# Swapping side chains on an antibody against a Rhizobium DUF4145 domain-containing protein

The target sequence: MTEEELAQEFNDIVTSGDPLTVVIRSTVVIEHELTLLIEERVHTPSALKSMDLTYNQTASLAVALGVHTRLLPPLNALGKIRNRFAHQLIKTFSKNDADNFYKSFAQEDKDIITRVFTMTRGQSTLFQGIPKSPAALEPIERFAVCVLSLRAAVIAAREMARRK

The starting antibody Fv: VH: EVQLVESGGGVVQPGGSLRLSCAASGFPFKYEKMHWVRQAPGKGLEWVSVIRYDRDSKYYADSVKGRFSISRDDSKNSLYLQMNSLRTEDTALYYCAKASRYIDPSTFIFSYPLDVWGQGTTVTVSS VL: QSVLTQPPSASGTPGQRVTISCSGSSSIEDGISINWYQQLPGTAPKLLIYSNNKRPSGVPDRFSGSKSGTSASLAISGLQSEDEADYYCAASNISYAIVFGGGTKLTVL

Computed backbone of the complex, before any changes:
């Protein structure tokens, strides 16, 4: 699968609307991207196959190999959200779920994400006079913005390693 | 096959009421945002209303706010528009439409194109 | 009137390239995406372009969209008689509100 095909698939996953699909499958993609980064940075990537790393171990190892430490809290938060959806028969993604995931991000990442949350939330001049009470993003859409930001940061970390 | 089929249109006097229905099939209706869009004879498209999948998020054009009420029944894959206090300017072909979601991976901006439309149901408000 | 302004009509001959403009009363902001709908005579609208310049599956590549800071544009290259239709630009935002342009009737001469 090409990088372009994977990016399109990720977009389709996070915009599907089904909370279970969005949470579970987006986590699988993030774990895959972390695994690719780890394999590019270790001396003998084939040795990793026997380790059978968990998601949390994969995230921690990626950080040990140069992914910025600011990303570990949101990576861990994603894992916790995935576990809740996988094990607890939770069928909805609440406002609190979205808020807690957002809060796990470092301030500089929050500033970017918050700009997206507010950029079209209110009225633009174009939309004056049509709806007067614009809605916030749905909780699952807020998750989508956050996890898209997280994937972008992992991709950027991987690209920086390749240039060195 | 993805389909939207509208019904419930008719002729009504000013001040009257009508309830439009839209039957959906071929997609997971529960998770999709649903719109009503109308087109007066010989005129352009006018957005009327949207309902998000949590049913608490409903929005209306200013021209119908307070008179129209959108609702959905996910168990029946059905969308509804209750139209009260109808006026002659409400005369139009009423379309049911499904939004999709797209998020730009570089800007994170959502786009919500109406990717599936029904054939419409005609509402005529005249004395 | 619509806050998105389109010319009321456009025309071309088969094989020509035609553009249809879509402009706001003010600048179309970077946070606003533009969609285009085609409405053939007597039919429901059909999604033609989304997110300014993306084509859904099944839309020929002779249809293209673009957006600059003040306006958006739909281009139709290699004009064909079946392209005779009404064309609407639309803006949507996070609230799922939609603003449609006034529409452009394209005549293929």
């Amino acid at each position: 699968m090409t990088e372009e095909e994977l990016a399109q698939e990720f977009n389709d996953i996070v915009t599907s609307g089904d909370p279970l699909t969005v949470v579970i499958r987006s986590t699988v993609v993030i774990e895959h991207e972390l695994t690719l980064l780890i394999e590019e940075r270790v001396h003998t990537p084939s040795a990793l196959k026997s380790m059978d790393l968990t998601y949390n171990q994969t995230a921690s190892l990626a950080v040990a190999l140069g992914v910025h430490t600011r990303l570990l809290p949101p990576l861990n938060a994603l894992g916790k959200i995935r576990n809740r959806f996988a094990h607890q028969l939770i069928k909805t993604f609440s406002k609190n779920d979205a808020d807690n995931f957002y809060k796990s991000f470092a301030q500089e990442d929050k500033d970017i994400i918050t700009r997206v949350f507010t950029m079209t939330r209110g009225q633009s001049t174009l939309f004056q006079g049509i709806p007067k009470s614009p809605a916030a993003l749905e909780p699952i859409e807020r998750f989508a913005v956050c996890v898209l930001s997280l994937r972008a940061a992992v991709i950027a970390a991987r690209e920086m390693a390749r240039r060195k | 096959e993805v389909q939207l089929v509208e019904s419930g249109g008719g002729v009504v006097q000013p001040g009257g009421s009508l309830r439009l229905s839209c039957a959906a099939s071929g997609f997971p209706f529960k998770y999709e945002k649903m719109h009503w869009v109308r087109q007066a004879p010989g005129k352009g498209l006018e957005w009327v209303s949207v309902i998000r999948y949590d049913r608490d998020s409903k929005y209306y054009a200013d021209s119908v706010k307070g008179r129209f009420s959108i609702s959905r029944d996910d168990s029946k894959n059905s969308l509804y528009l209750q139209m009260n206090s109808l006026r002659t300017e409400d005369t139009a072909l009423y379309y049911c439409a499904k939004a999709s979601r797209y998020i730009d991976p570089s800007t994170f901006i959502f786009s919500y194109p109406l990717d599936v439309w029904g054939q419409g149901t005609t509402v005529t408000v005249s004395s | 009137q619509s806050v998105l302004t389109q010319p009321p009509s456009a025309s071309g001959t088969p094989g020509q390239r035609v553009t249809i403009s879509c402009s706001g009363s003010s600048s179309i902001e970077d946070g606003i995406s533009i969609n285009w709908y085609q409405q053939l005579p007597g039919t429901a609208p059909k999604l033609l372009i989304y997110s300014n310049n993306k084509r859904p599956s099944g839309v020929p590549d002779r249809f293209s969209g673009s957006k600059s800071g003040t306006s958006a544009s739909l281009a139709i290259s290699g004009l064909q008689s079946e392209d005779e239709a009404d064309y609407y630009c639309a803006a949507s935002n996070i609230s799922y509100a939609i603003v449609f342009g006034g529409g452009t009737k394209l005549t293929v001469l």

The site combined helices with neighbouring loops. Target E138 and E141 formed an acidic patch facing heavy-chain K33, R52 and R101. Heavy-chain CDR3 covered a hydrophobic surface around target V116, V145 and L148, while the light chain met target L126 and F127. Numbering runs sequentially along each chain.

All structures and binding changes here were computed predictions, not laboratory observations. Each step began from the best design so far, the working design.

## Heavy-chain Y31Q, Y53F and F108L

With heavy-chain Y31Q, Y53F and F108L, the antibody roughly matched the start in silico, so the working design stayed put. Glutamine kept target G17 and D18 but lost P19, and phenylalanine still leaned on target E138. Leucine held target V116 and L148 while trading S149 for V145, suggesting some tolerance for different hydrophobic shapes.

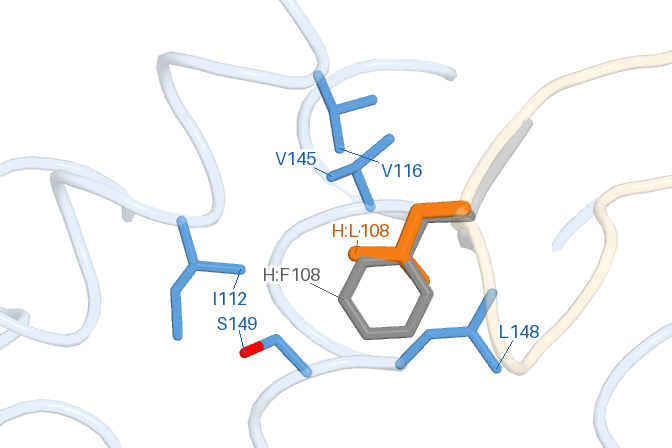
Heavy-chain F108L is shown with the old side chain gray, the new one orange and target residues, including V116, V145 and L148, blue. The close-ups each come from a single predicted structure, whose polar contacts are dashed; only those that persist from model to model count as bonds in the text.

## Heavy-chain F110V

Heavy-chain F110V made little computed difference and was not kept. The smaller valine retained target L137 but no longer reached E141 or V145. New contacts may have compensated: heavy-chain I103 met target A144, and heavy-chain F108 met target I112.

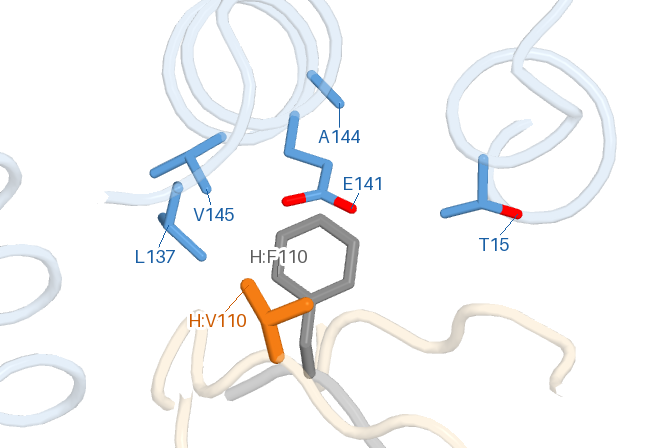
Heavy-chain F110V appears beside target L137, E141 and V145.

## Heavy-chain R52Y

The heavy-chain R52Y swap ran level with the working design in silico and was set aside. Tyrosine still rested against target E138, without arginine's salt bridge to it or hydrogen bond to the target A136 backbone. Those bonds seemed dispensable, or were offset by light-chain Y96 meeting target S133.

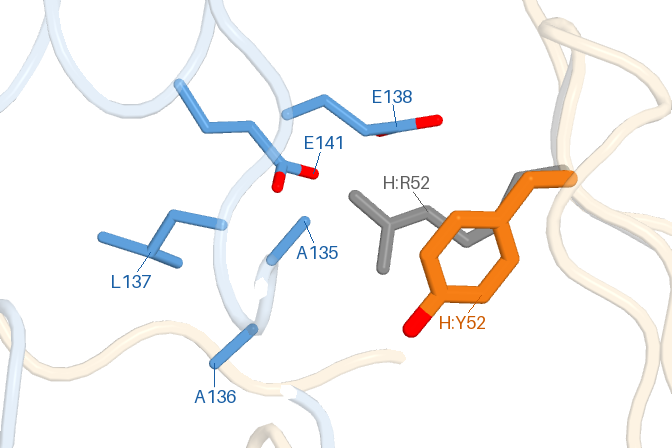
Heavy-chain R52Y is drawn with target A136, E138 and E141.

## Heavy-chain F110H

Heavy-chain F110H underperformed in silico and was dropped. Histidine lost target L137 and only grazed E141 and V145, while heavy-chain R101 lost its salt bridge to target E138. Since valine had been tolerated, hydrophobic contact with target L137 probably mattered more than having a ring.

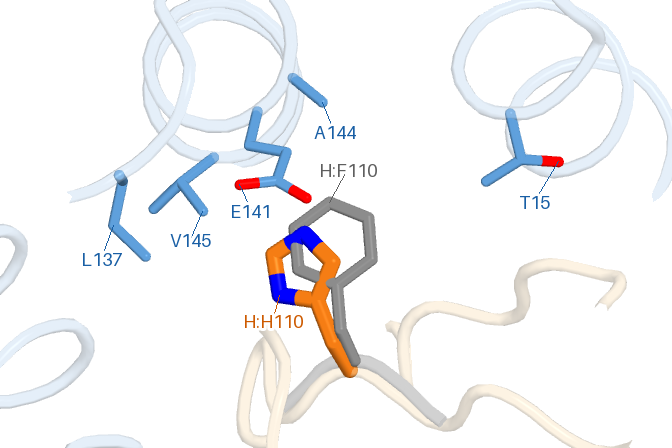
Target L137, E141 and V145 frame heavy-chain F110H.

## Heavy-chain Y59S and Y112K, light-chain V99W

Combining heavy-chain Y59S and Y112K with light-chain V99W gave a design that underperformed by a wide margin in silico, and all were discarded. Serine let go of target S133 and A135. Lysine replaced tyrosine's packing against target E141 with a salt bridge, and tryptophan reached target I130 as well as F127. Elsewhere, heavy-chain CDR3 gained contacts, while heavy-chain R52 lost its bond to target A136. These contacts did not readily explain so large a decline.

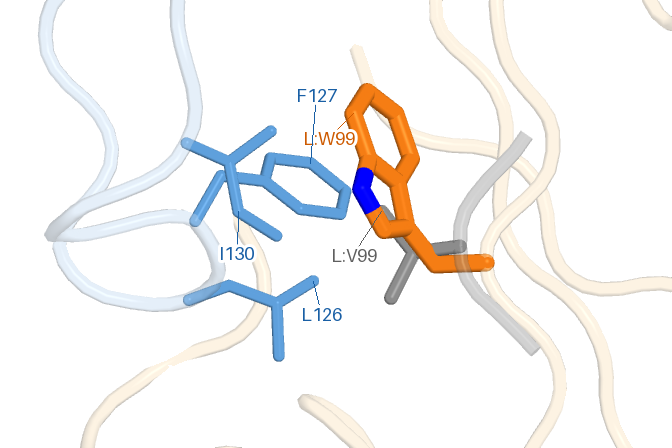
Light-chain V99W is shown with target L126, F127 and I130.

## Heavy-chain Y59G

On its own, heavy-chain Y59G left the prediction about the same, and tyrosine stayed. Glycine, like serine, gave up target S133 and A135. Losing that packing was therefore unlikely to explain the previous step by itself, which shifted suspicion toward the other swaps or their combination.

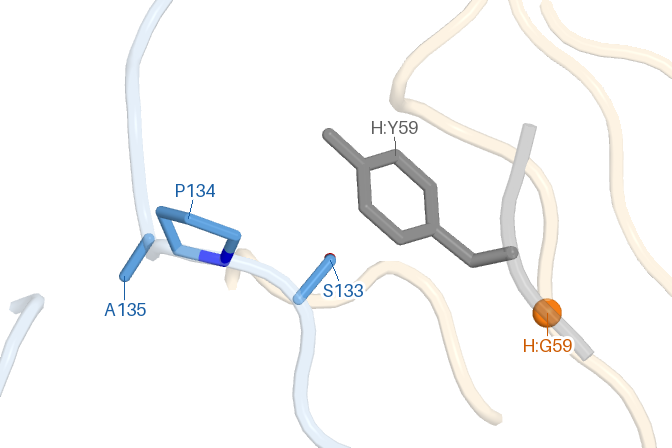
Heavy-chain Y59G appears with target S133, P134 and A135.

## Heavy-chain R52L, R101P and I103L

Together, heavy-chain R52L, R101P and I103L roughly tied with the working design in silico and went no further. The arginines' salt bridges to the acidic patch vanished, and proline merely brushed target T15. Heavy-chain L103 kept the backbone hydrogen bond to target N11 and still lay against V145 and L148. Perhaps heavy-chain K33 supplied enough positive charge.

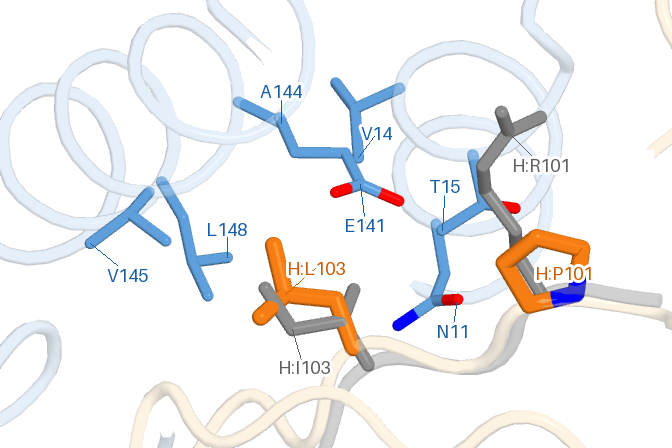
Heavy-chain I103L and R101P are drawn with target N11, T15, E141 and L148.

## Heavy-chain K33R

Heavy-chain K33R neither outperformed nor underperformed in silico, so lysine remained. Arginine made the same salt bridges to target E138 and E141, suggesting that either positive side chain could serve.

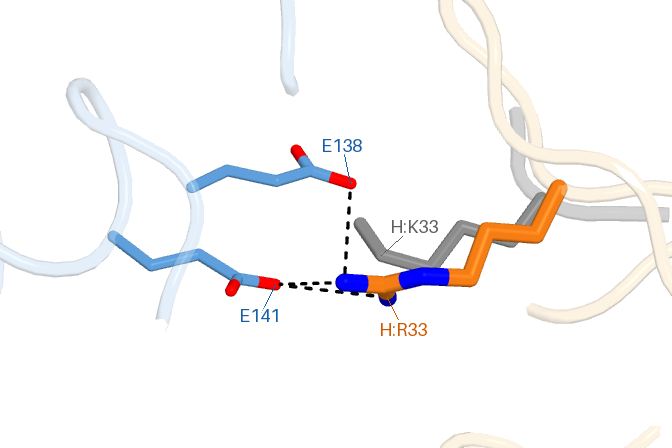
Heavy-chain K33R is shown beside target E138 and E141.

## Heavy-chain Y53M

Heavy-chain Y53M outperformed in silico and entered the working design. This CDR2 position kept its packing against target E138 and added a hydrogen bond to it through the binder's backbone. Heavy-chain Y31 also gained a hydrogen bond to target D18, light-chain Y96 bonded to the target A136 backbone, and heavy-chain F108 reached target I112. Flexible methionine may have let the loops settle more closely than a rigid ring allowed.

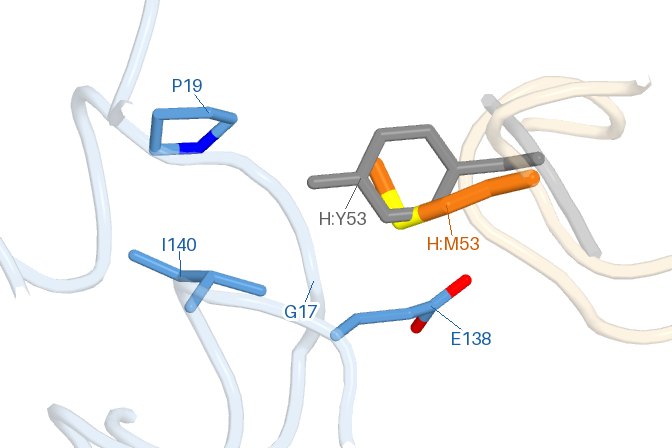
Heavy-chain Y53M appears among target G17, P19, E138 and I140.

## Heavy-chain Y31D and Y102H, light-chain E29H

Heavy-chain Y31D and Y102H, joined by light-chain E29H, underperformed the new working design in silico and were rejected. Aspartate lost target P19 and put a negative charge near target D18, where tyrosine had made a hydrogen bond. Heavy-chain H102 left target N11, and light-chain H29 touched target G122 instead of S124. Charge repulsion was a plausible contributor, though it was not tested alone.

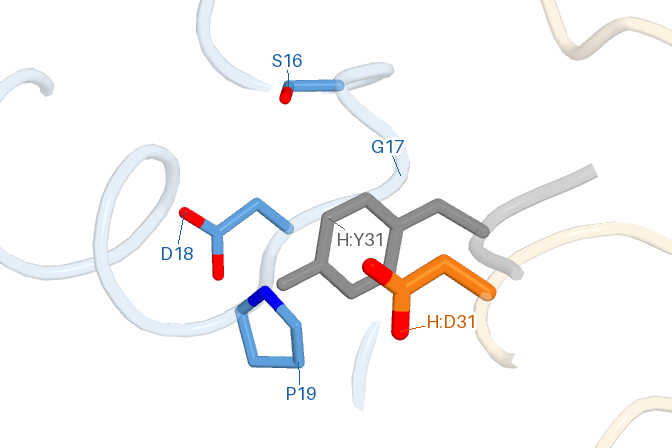
Heavy-chain Y31D is drawn with target G17, D18 and P19.

## Heavy-chain K33R alongside M53

Tried again with methionine in place, heavy-chain K33R came out about even in silico and was not adopted. The salt bridges to target E138 and E141 persisted. Light-chain A97 gained target I130, while heavy-chain Y31 lost its hydrogen bond to target D18.

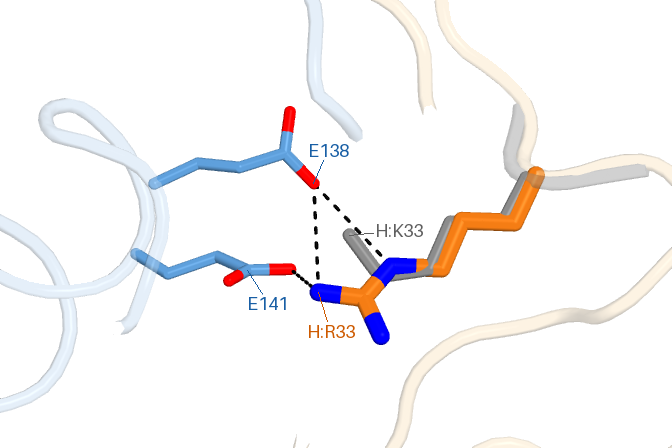
Target E138 and E141 accompany heavy-chain K33R.

## Heavy-chain R101H, F108Y and F110Y

The step carrying heavy-chain R101H, F108Y and F110Y underperformed in silico, leaving the working design unchanged. Histidine held target T15 but gave up the salt bridges to E138 and E141. Heavy-chain Y108 lost target V116 and L148, while heavy-chain Y110 kept target L137 but exchanged E141 and V145 for V116. Heavy-chain K33 also lost its bridge to target E138. Because removing heavy-chain R101 had been tolerated earlier, broader disruption around the acidic patch seemed the likelier cause.

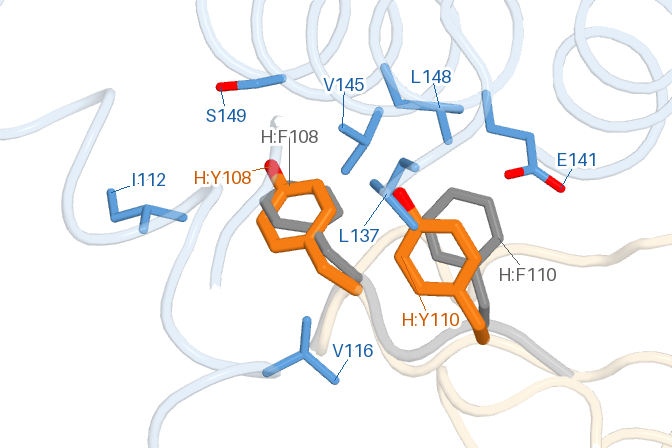
Heavy-chain F108Y and F110Y are shown with target V116, L137, E141 and L148.

## Heavy-chain F108Y, light-chain N93V and I94A

With heavy-chain F108Y and light-chain N93V and I94A, the antibody outperformed the working design in silico, and all three swaps were carried forward. The pose shifted. In light-chain CDR3, valine lay against target Q123, S124, F127 and I130, where asparagine had met only F127. Alanine surrendered isoleucine's packing against target F117 and L137, but its backbone bonded to target Q123.

Tyrosine kept most of phenylalanine's contacts, losing target I112. A closer hydrophobic fit around target F127 and I130 may have helped, but no single swap could be credited.

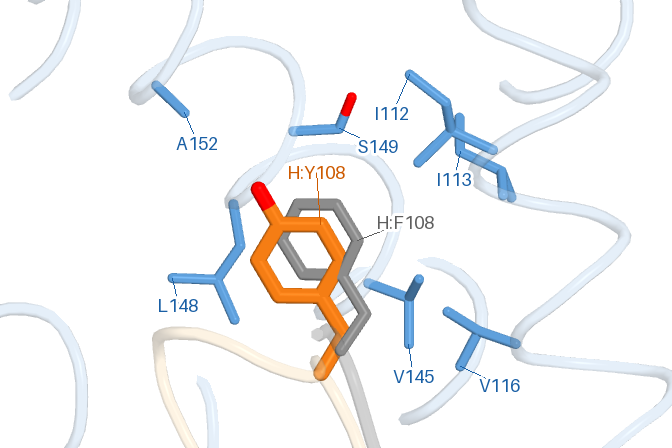
Heavy-chain F108Y appears with target V116, V145, L148 and S149.

## Light-chain S26G, A97Q and V99R

Light-chain S26G, A97Q and V99R underperformed in silico and were left behind. The pose moved again, with glycine only skimming target T125. Glutamine and arginine lost the contact that alanine and valine had made with target I130, as did heavy-chain W47, although arginine retained target F127. Long polar side chains probably suited this hydrophobic patch poorly.

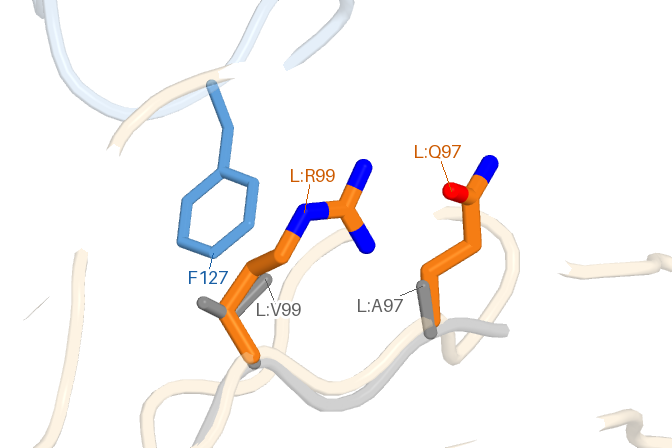
Light-chain V99R and A97Q are drawn near target F127, with the old binder laid onto the new pose.

## The resulting design and the target's preferences

The best design overall carried heavy-chain Y53M and F108Y with light-chain N93V and I94A. It far outperformed the start in silico, with a confidently predicted interface.

Its sequence: VH: EVQLVESGGGVVQPGGSLRLSCAASGFPFKYEKMHWVRQAPGKGLEWVSVIRMDRDSKYYADSVKGRFSISRDDSKNSLYLQMNSLRTEDTALYYCAKASRYIDPSTYIFSYPLDVWGQGTTVTVSS VL: QSVLTQPPSASGTPGQRVTISCSGSSSIEDGISINWYQQLPGTAPKLLIYSNNKRPSGVPDRFSGSKSGTSASLAISGLQSEDEADYYCAASVASYAIVFGGGTKLTVL

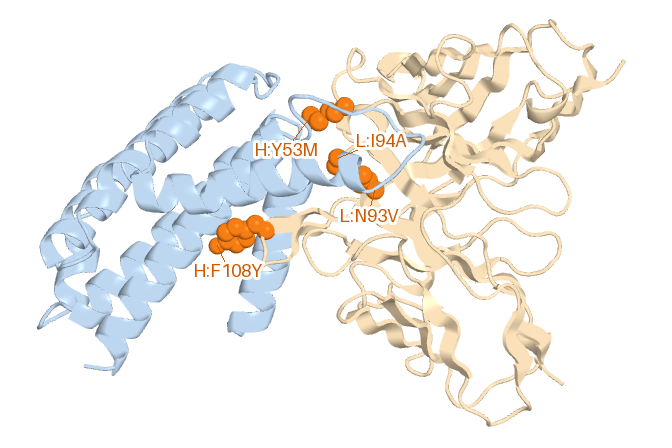
The whole final complex shows the target in pale blue, the binder in pale orange and side chains changed from the start as orange spheres.

Around target E138 and E141, the predictions favored methionine at heavy-chain 53 and accepted lysine or arginine at heavy-chain 33, while heavy-chain R52 and R101 appeared replaceable. The helical surface suited hydrophobic or aromatic residues at heavy-chain 103 and 108, and target L137 suited phenylalanine or valine at heavy-chain 110. Along target Q123 to I130, the favored combination had valine at light-chain 93 and 99 and alanine at light-chain 94 and 97.

The predictions disfavored histidine at heavy-chain 110. Less certainly, since these swaps came in groups, they argued against replacing heavy-chain Y31 with an acid beside target D18, against lysine at heavy-chain 112, and against bulky or charged residues at light-chain 99.